# A nanobody against a Sel1 repeat protein, substitution by substitution

Our target is a Sel1 repeat family protein, or possibly one domain of it, from the diatom Skeletonema marinoi. The site we are looking at spans helices and neighboring loops, with acidic side chains beside hydrophobic ones.

Here is the target: MKATARSAACRLLEEAAIAGHPQARYNLAGYEWRNERFDRAVKHWIIAANLGYDDSIQRLKESYKDGLVSKEDFAGALRAHQAAIDATKSPQREAAEKYLAKNAHRIIYN

And here is our starting nanobody, 113 residues long: EVQLVESGGGVVQPGGSLRLSCVASRISLPLSLMAWYRQTPGNQRDWLATINRDGKANYADSVKGRFTVSRDNAKNTVYLQMNSLRPEDTALYYCRDFKTNYWGQGTLVTVSS

The two are predicted to dock like this:
């Protein structure tokens, strides 16, 4: 029962992470950490950072200070995170951001 | 409830060696990923070494080749062998259990002529 329920929830989180959902990757890292799989947790935080998830950068900074992630991997994660953020600043994204800023009051009432 | 107790600190001349120990005061929980840190007055704690349950170790560049972390799981104890000690190694040394996030009280190492 307990193992089956945890396995099902873990599988759903893993499926969302494989689909590239940044928050699911971050949450999977937390699950791995609580289960003492610290190396896997760090790997998932790196993947989430590569997808542009900001909270994973803070976790990786702490992990670097604690020797859980190498200097090379941390620097790589910082670069990949910035590249992911830059990719979301495409012309379509900029147009959407302008639209949302210009129409913020309408979004609040929706 | 887990308390970590560091011991083995003392005064040693440059080039000397010391072996630190970190033991859980309660043995009902096995030690997890463990690490050693050191701290000088007015500074943050600096990470030195980690060792996982399987005995795989990682080291900060500042101590690599001079310090060796090891563990004895039967005794719930982690060790830090410090060789070729230098005056800049003078510090309060702490161990940490990542599972519980408990820290020890520290053991003082003084390296001086």
């Amino acid at each position: 029962m307990k193992a089956t329920a945890r396995s099902a929830a873990c599988r759903l989180l893993e499926e969302a992470a494989i689909a590239g959902h940044p928050q699911a990757r971050y949450n999977l890292a937390g699950y791995e950490w609580r289960n003492e799989r610290f190396d896997r947790a760090v790997k998932h935080w790196i993947i989430a950072a590569n997808l542009g998830y900001d909270d994973s950068i803070q976790r990786l900074k702490e992990s670097y200070k604690d020797g859980l992630v190498s200097k090379e991997d941390f620097a790589g994660a910082l670069r990949a995170h910035q590249a992911a953020i830059d990719a979301t600043k495409s012309p379509q994204r900029e147009a959407a951001e302008k639209y949302l800023a210009k129409n913020a009051h309408r979004i609040i009432y929706n | 409830e887990v308390q970590l107790v560091e011991s083995g600190g003392g005064v040693v001349q440059p080039g000397g060696s010391l072996r630190l120990s970190c033991v859980a005061s309660r043995i009902s929980l096995p030690l997890s990923l463990m690490a050693w840190y050191r701290q000088t007055p007015g500074n943050q704690r600096d990470w030195l070494a980690t060792i996982n349950r399987d005995g795989k170790a990682n080291y900060a560049d500042s101590v690599k080749g001079r310090f060796t972390v090891s563990r004895d799981n039967a005794k719930n104890t982690v060790y830090l062998q410090m060789n070729s000690l230098r005056p800049e190694d003078t510090a309060l040394y702490y161990c940490r259990d990542f599972k519980t996030n408990y820290w020890g009280q520290g053991t003082l190492v003084t390296v001086s002529s």

Residues are numbered sequentially along each chain, with no antibody numbering scheme. Every structure and binding outcome we discuss is computed, and none is measured.

Start with the target's acids. Its Glu36 takes a hydrogen bond from the binder's Ser32 in CDR1, and salt bridges from Arg53 in CDR2 and Lys99 in CDR3. Its Asp66 pairs with CDR3's Arg96 and hydrogen-bonds to framework Tyr37 and, through its backbone, to framework Trp47. The binder's Leu33 and Phe98 supply hydrophobic contact.

We compare each mutant with the reference, meaning the best design so far.

## Phe98Tyr + Lys99His

Next to the reference, Phe98Tyr + Lys99His is predicted to bind far worse. In the reference, Phe98 rests against the target's Trp33, Phe38, Asp66 and Leu68, while Lys99 pairs with Glu36. The mutant has no reliable placement. Adding a hydroxyl in hydrophobic surroundings could hurt, and so could trading lysine for mostly neutral histidine.

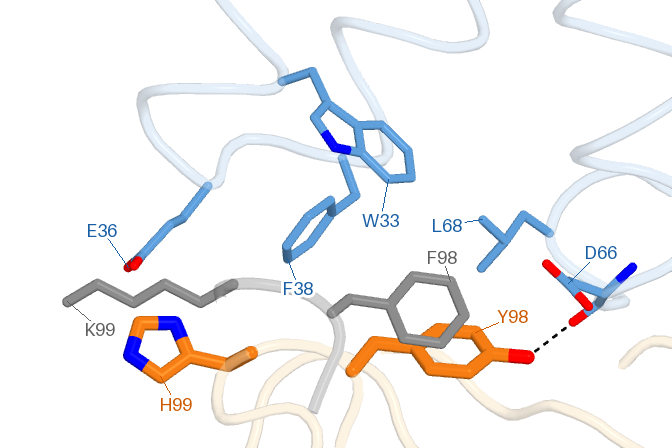
Phe98Tyr + Lys99His near target Trp33, Glu36, Phe38, Asp66 and Leu68, with old side chains gray, new ones orange and target residues blue. These views use one predicted model apiece and draw its polar contacts as dashes; the text counts only contacts that most of the models share.

## Phe98Trp

Predicted binding strength for Phe98Trp is much lower than for the reference. We cannot dock this mutant with confidence. Tryptophan is still aromatic, so I suspect it is too bulky for the space by the target's Trp33, Phe38 and Leu68.

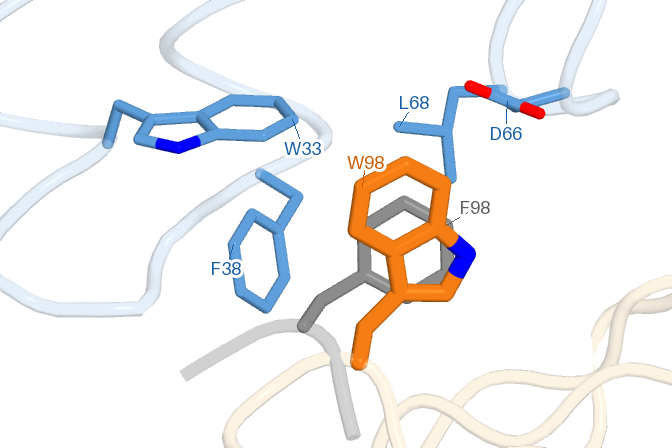
Phe98Trp with target Trp33, Phe38, Asp66 and Leu68.

## Leu33Asp + Phe98Tyr

The expected effect of Leu33Asp + Phe98Tyr on affinity is strongly detrimental. Both original side chains lie against the target's Phe38, and now no convincing complex forms. Aspartate brings negative charge toward a hydrophobic patch flanked by acids, but the tyrosine may share the blame.

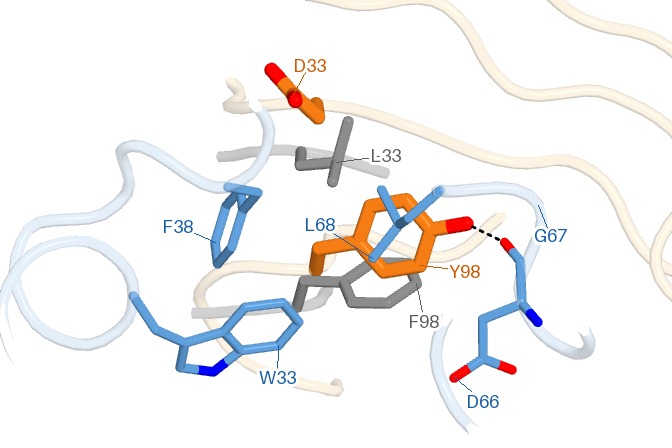
Leu33Asp + Phe98Tyr with target Trp33, Phe38, Asp66, Gly67 and Leu68.

## Ser32Tyr + Thr50Ser

After Ser32Tyr + Thr50Ser, the modelled interface is plausibly far less stable. Ser32 normally hydrogen-bonds to the target's Glu36, while Thr50, in CDR2, only grazes Asp66 and Leu68. The mutant's position is uncertain. A large ring may not fit where serine does, though we cannot separate the substitutions.

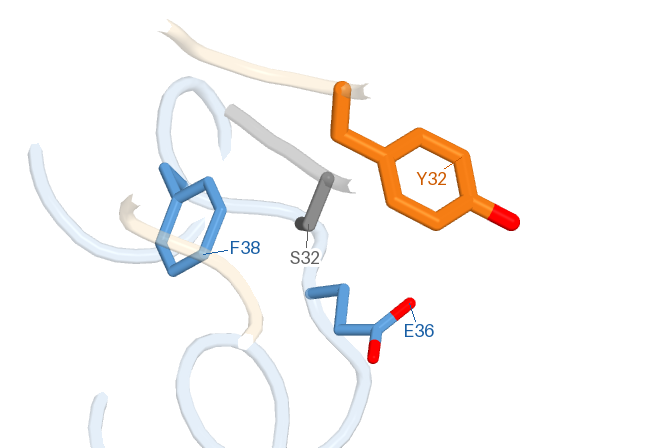
Ser32Tyr with target Glu36 and Phe38.

## Thr50Pro + Phe98Ile

Compared with the reference, Thr50Pro + Phe98Ile is predicted to bind better. Where threonine grazed the target, proline settles against its Gly67 and Leu68. Ile98 gives up phenylalanine's broad contact and only brushes Asp66.

Look at the neighbors, too. The binder's Leu33 reaches target Leu68, Trp47 reaches Lys65, and Asn58 hydrogen-bonds to the backbone of Gly67. Lys99 leaves Glu36 and lies against Phe38. A closer fit around the target's loop may outweigh the losses. We carry both substitutions forward as our new reference.

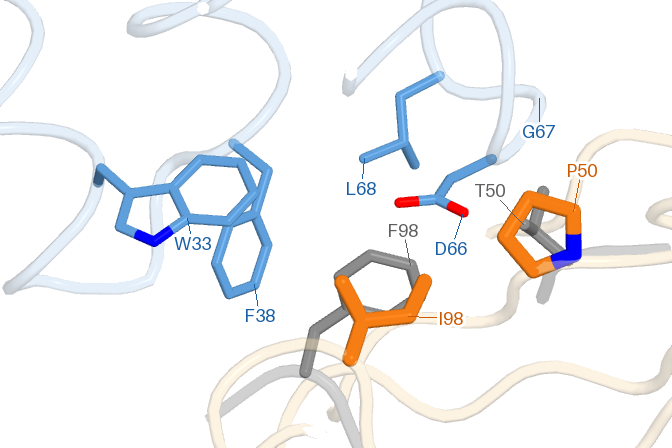
Thr50Pro + Phe98Ile with target Trp33, Phe38, Asp66, Gly67 and Leu68.

## Arg96His + Lys99Ile

Binding for Arg96His + Lys99Ile comes out much weaker in the prediction. We replace both the arginine that pairs with target Asp66 and the lysine on Phe38, and no trustworthy arrangement emerges. Shedding so much positive charge probably suits this acidic site poorly.

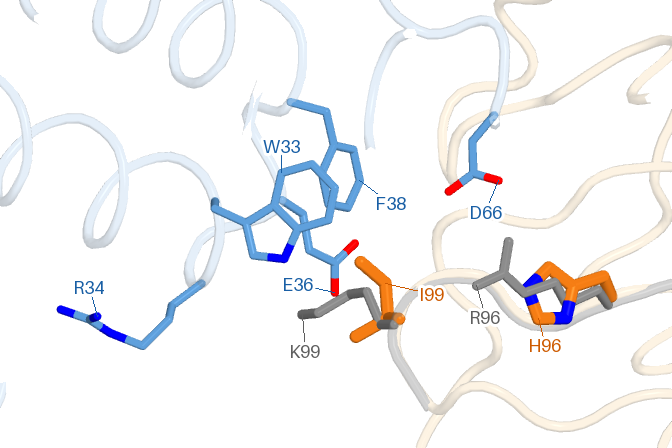
Arg96His + Lys99Ile laid onto the earlier design's pose, with target Trp33, Arg34, Glu36, Phe38 and Asp66.

## Lys99Tyr

The computed effect of Lys99Tyr on affinity is highly unfavorable. Tyrosine still meets the target's Phe38, as lysine did, but the binder's Ser32 loses its hydrogen bond to Glu36. So touching Phe38 is apparently not enough, and lysine's charge or flexibility may matter.

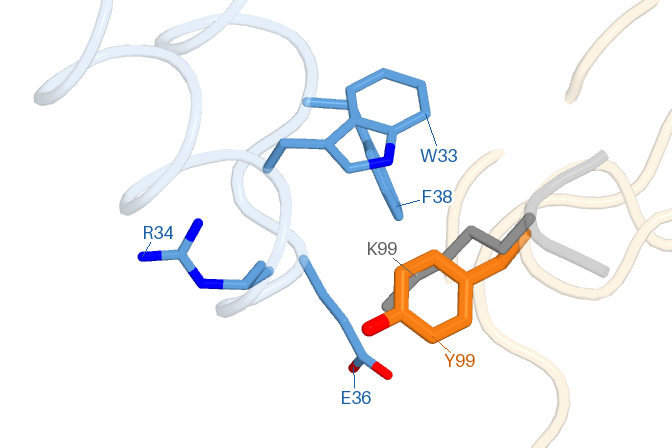
Lys99Tyr with target Trp33, Arg34, Glu36 and Phe38.

## Thr100His

With Thr100His, we expect an interface about as stable as before. Neither residue at this CDR3 position makes lasting contact with the target. The binder's Arg53 now leans on target Glu36, and Lys99 regains its salt bridge there, yet with no net benefit. We keep the reference.

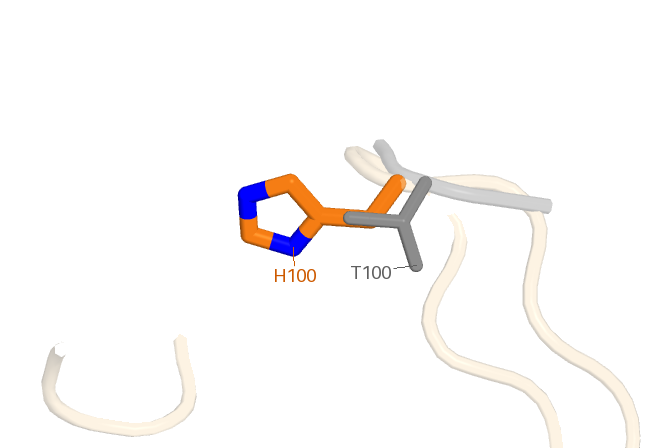
Thr100His, with no target residue close enough to be drawn.

## Arg96Asn

Beside the reference, Arg96Asn is predicted to bind far more weakly. Short, neutral asparagine cannot replace the salt bridge to target Asp66 and makes no stable contact. The nanobody shifts, and its Ser32 lets go of Glu36. I infer that the arginine helps hold the whole binder in register.

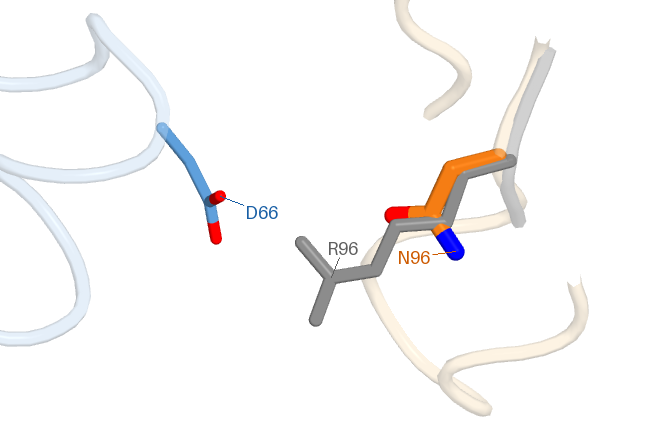
Arg96Asn with target Asp66.

## Ser32Tyr + Lys99Asp

Modelled binding strength for Ser32Tyr + Lys99Asp falls well below the reference. We lose the serine that bonds to target Glu36 and the lysine on Phe38, and the binder finds no dependable fit. Aspartate may repel Glu36, but tyrosine at 32 has also appeared in an unfavorable mutant.

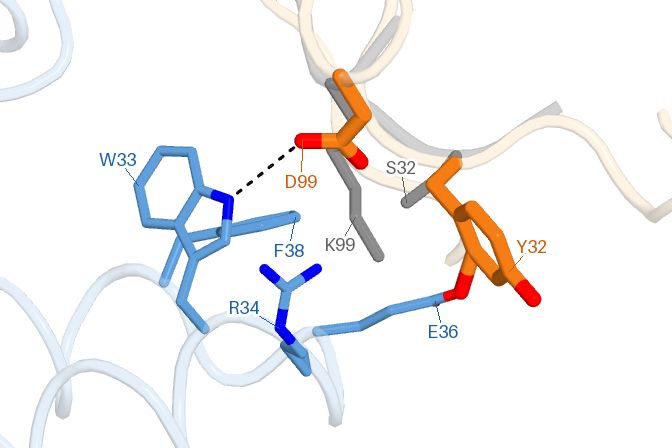
Ser32Tyr + Lys99Asp with target Trp33, Arg34, Glu36 and Phe38.

## Lys99Gly

The predicted effect of Lys99Gly on affinity is severely detrimental. The contact with target Phe38 disappears, and nothing replaces it. Glycine may also loosen CDR3. Together with the tyrosine result, this suggests the position needs both a hydrocarbon stem and a positive tip.

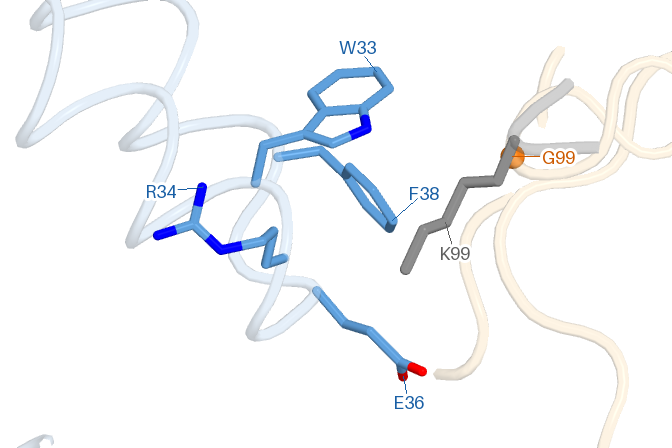
Lys99Gly with target Trp33, Arg34, Glu36 and Phe38.

## Leu33Ile + Arg53Met

After Leu33Ile + Arg53Met, the computed interface is plausibly less stable. Isoleucine keeps the target's Trp33 and Phe38 but exchanges Leu68 for Glu36. Methionine touches Glu36 without arginine's salt bridge.

Elsewhere, the binder's Asn52 gains a hydrogen bond to target Asp39, Lys99 moves from Phe38 to Trp33 and Glu36, and Trp47 leaves Lys65. Either the lost charge or the altered packing could explain the decline.

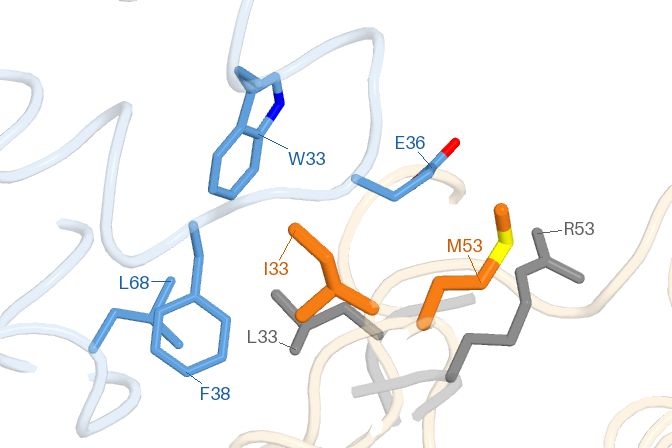
Leu33Ile + Arg53Met with target Trp33, Glu36, Phe38 and Leu68.

## Leu33Asn

Against the reference, Leu33Asn is expected to bind much worse. Asparagine keeps target Phe38 and hydrogen-bonds to the backbone of Glu36, but abandons Trp33 and Leu68. The binder's Ile98 moves onto Phe38 and Leu68, Lys99 slips from Phe38 to Glu36, and Arg53 loses its salt bridge. A new hydrogen bond seems poor payment for leucine's hydrophobic fit.

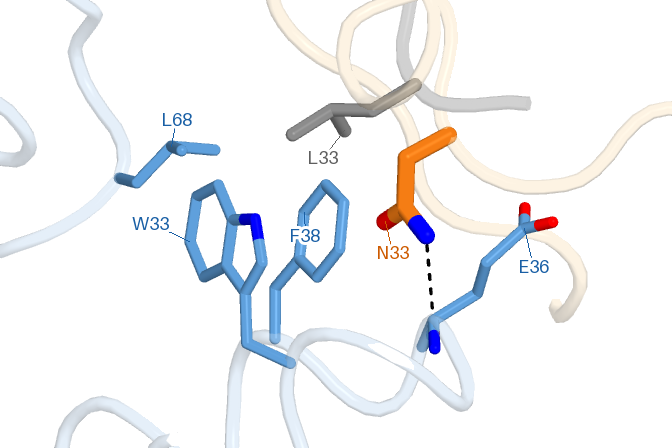
Leu33Asn with target Trp33, Glu36, Phe38 and Leu68.

## Ser32Arg + Arg96Ser

Predicted binding for Ser32Arg + Arg96Ser is far weaker than for the reference. Net charge is unchanged, but the original partners of target Glu36 and Asp66 are replaced, and no credible docking results. Placement of charge appears to matter, although losing Arg96 could alone account for this.

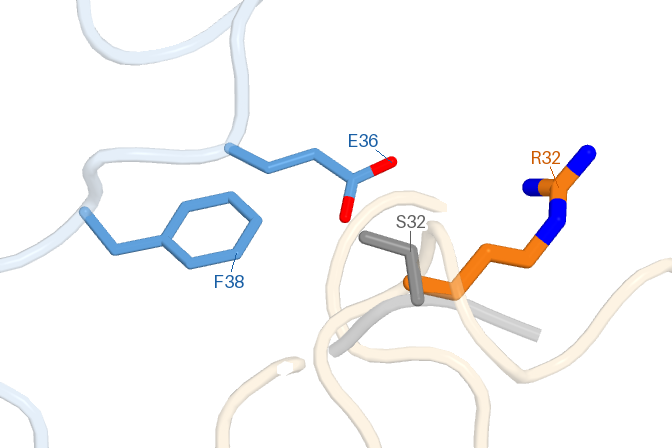
Ser32Arg laid onto the earlier design's pose, with target Glu36 and Phe38.

## Pro50Thr + Thr100His

The expected effect of Pro50Thr + Thr100His on affinity is detrimental. Threonine trades proline's packing on target Gly67 and Leu68 for a hydrogen bond to the backbone of Asp66. His100 stays clear of the target. The binder's Trp47 also bonds to that backbone, and Lys99 gains Arg34 and Glu36, but the Trp47 contact with Lys65 and the Asn58 bond to Gly67 vanish.

Since Thr100His alone is neutral, the loss most likely comes from removing proline.

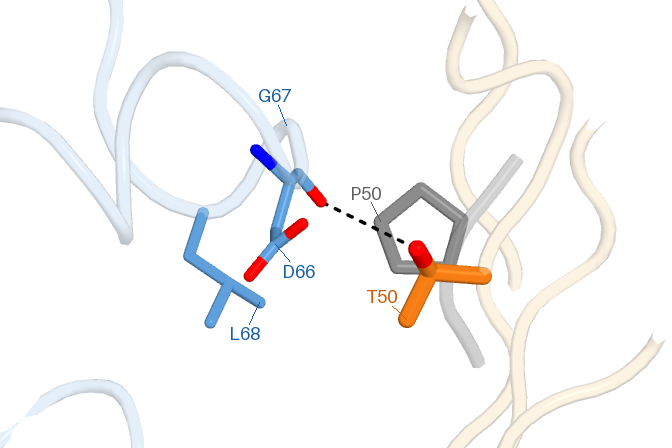
Pro50Thr with target Asp66, Gly67 and Leu68.

## Arg96Leu

With Arg96Leu, the predicted interface is much less stable. Leucine offers the target's Asp66 neither charge nor a hydrogen bond, and the complex is poorly defined. With neutral polar and hydrophobic replacements both faring badly, the salt bridge looks central.

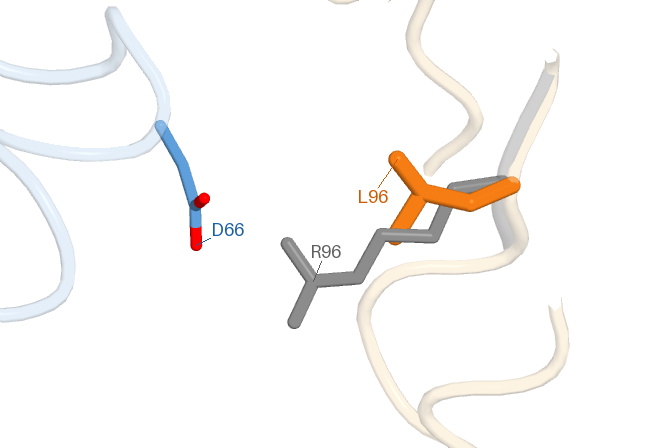
Arg96Leu laid onto the earlier design's pose, with target Asp66.

## Pro50Arg

Next to the reference, Pro50Arg binds far worse in the prediction. Arginine hydrogen-bonds to the target backbone at Asp66 and Gly67 and still touches Leu68, while the binder's Lys99 pairs with Glu36. Yet, as with threonine, Trp47 loses Lys65 and Asn58 loses Gly67. Proline's compact ring probably lets those neighbors seat themselves.

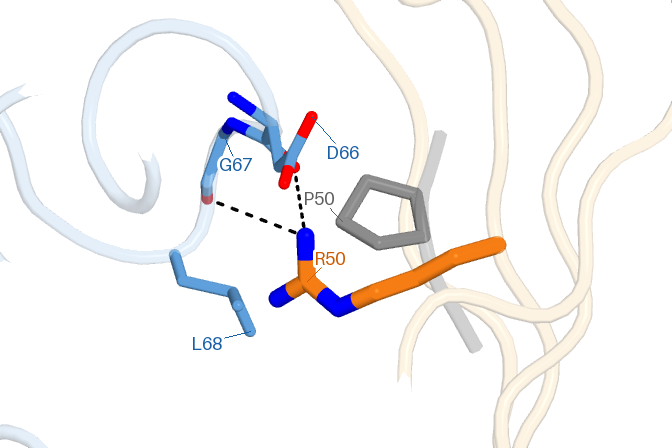
Pro50Arg with target Asp66, Gly67 and Leu68.

## Asn58Leu

Computed binding strength for Asn58Leu is much lower than for the reference. This CDR2 asparagine hydrogen-bonds to the backbone of target Gly67. Leucine's side chain cannot, and the binder has no well-supported position. That bond may be what secures this edge of the interface.

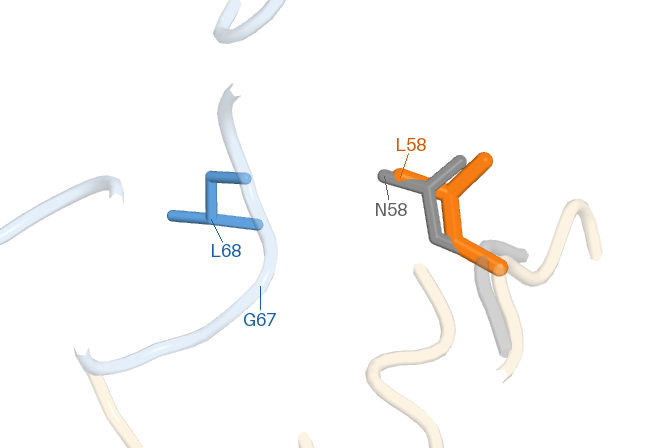
Asn58Leu with target Gly67 and Leu68.

## Thr100Tyr

The predicted effect of Thr100Tyr on affinity is beneficial. Threonine had no lasting contact, and tyrosine only skims the target's Glu36. Nearby, the binder's Ile98 presses on Asp66, while Lys99 meets Arg34 and forms a salt bridge with Glu36.

Tyrosine may help arrange CDR3. But histidine restored the same salt bridge without a gain, so the contacts do not fully explain this. We adopt the substitution.

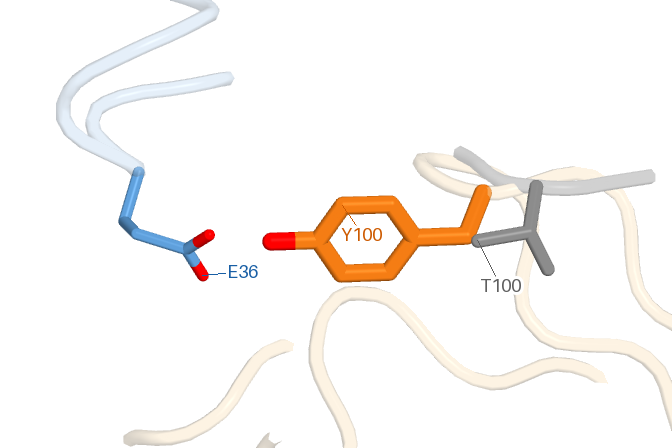
Thr100Tyr with target Glu36.

## What this target wants

Our best design is Thr50Pro + Phe98Ile + Thr100Tyr, predicted to bind far better than the start, with a confidently modelled interface.

Here is its sequence: EVQLVESGGGVVQPGGSLRLSCVASRISLPLSLMAWYRQTPGNQRDWLAPINRDGKANYADSVKGRFTVSRDNAKNTVYLQMNSLRPEDTALYYCRDIKYNYWGQGTLVTVSS

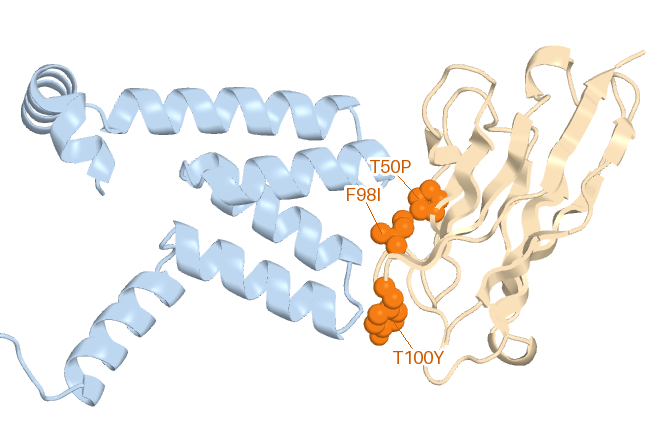
The whole final complex, with the target pale blue, the binder pale orange and side chains that differ from the start as orange spheres.

The predictions favor well-placed partners for the target's acids. Keep the binder's Arg96 on Asp66, supported by Tyr37. Around Glu36, keep small, polar Ser32 and positive Arg53, though neither was changed alone. Keep Lys99, which combines a salt bridge to Glu36 with packing on Arg34 and Phe38. In the final model, the binder's Lys56 also pairs with target Asp39.

They also favor moderately sized hydrophobic side chains: the binder's Leu33 against target Trp33, Phe38 and Leu68, and Ile98, introduced alongside the proline, against Trp33 and Asp66. At the target's Lys65 to Leu68 stretch, they favor compact Pro50, with Trp47 packing beside it and Asn58 bonding to the Gly67 backbone. Tyrosine is preferred at binder position 100, perhaps for indirect reasons.

On the binder, they argue against removing the charge at 96 or 99, putting a polar residue at 33, enlarging the ring at 98, or giving up Pro50 or Asn58. And they caution us about new hydrogen bonds, which at 33 and 50 come with a poorer predicted fit overall.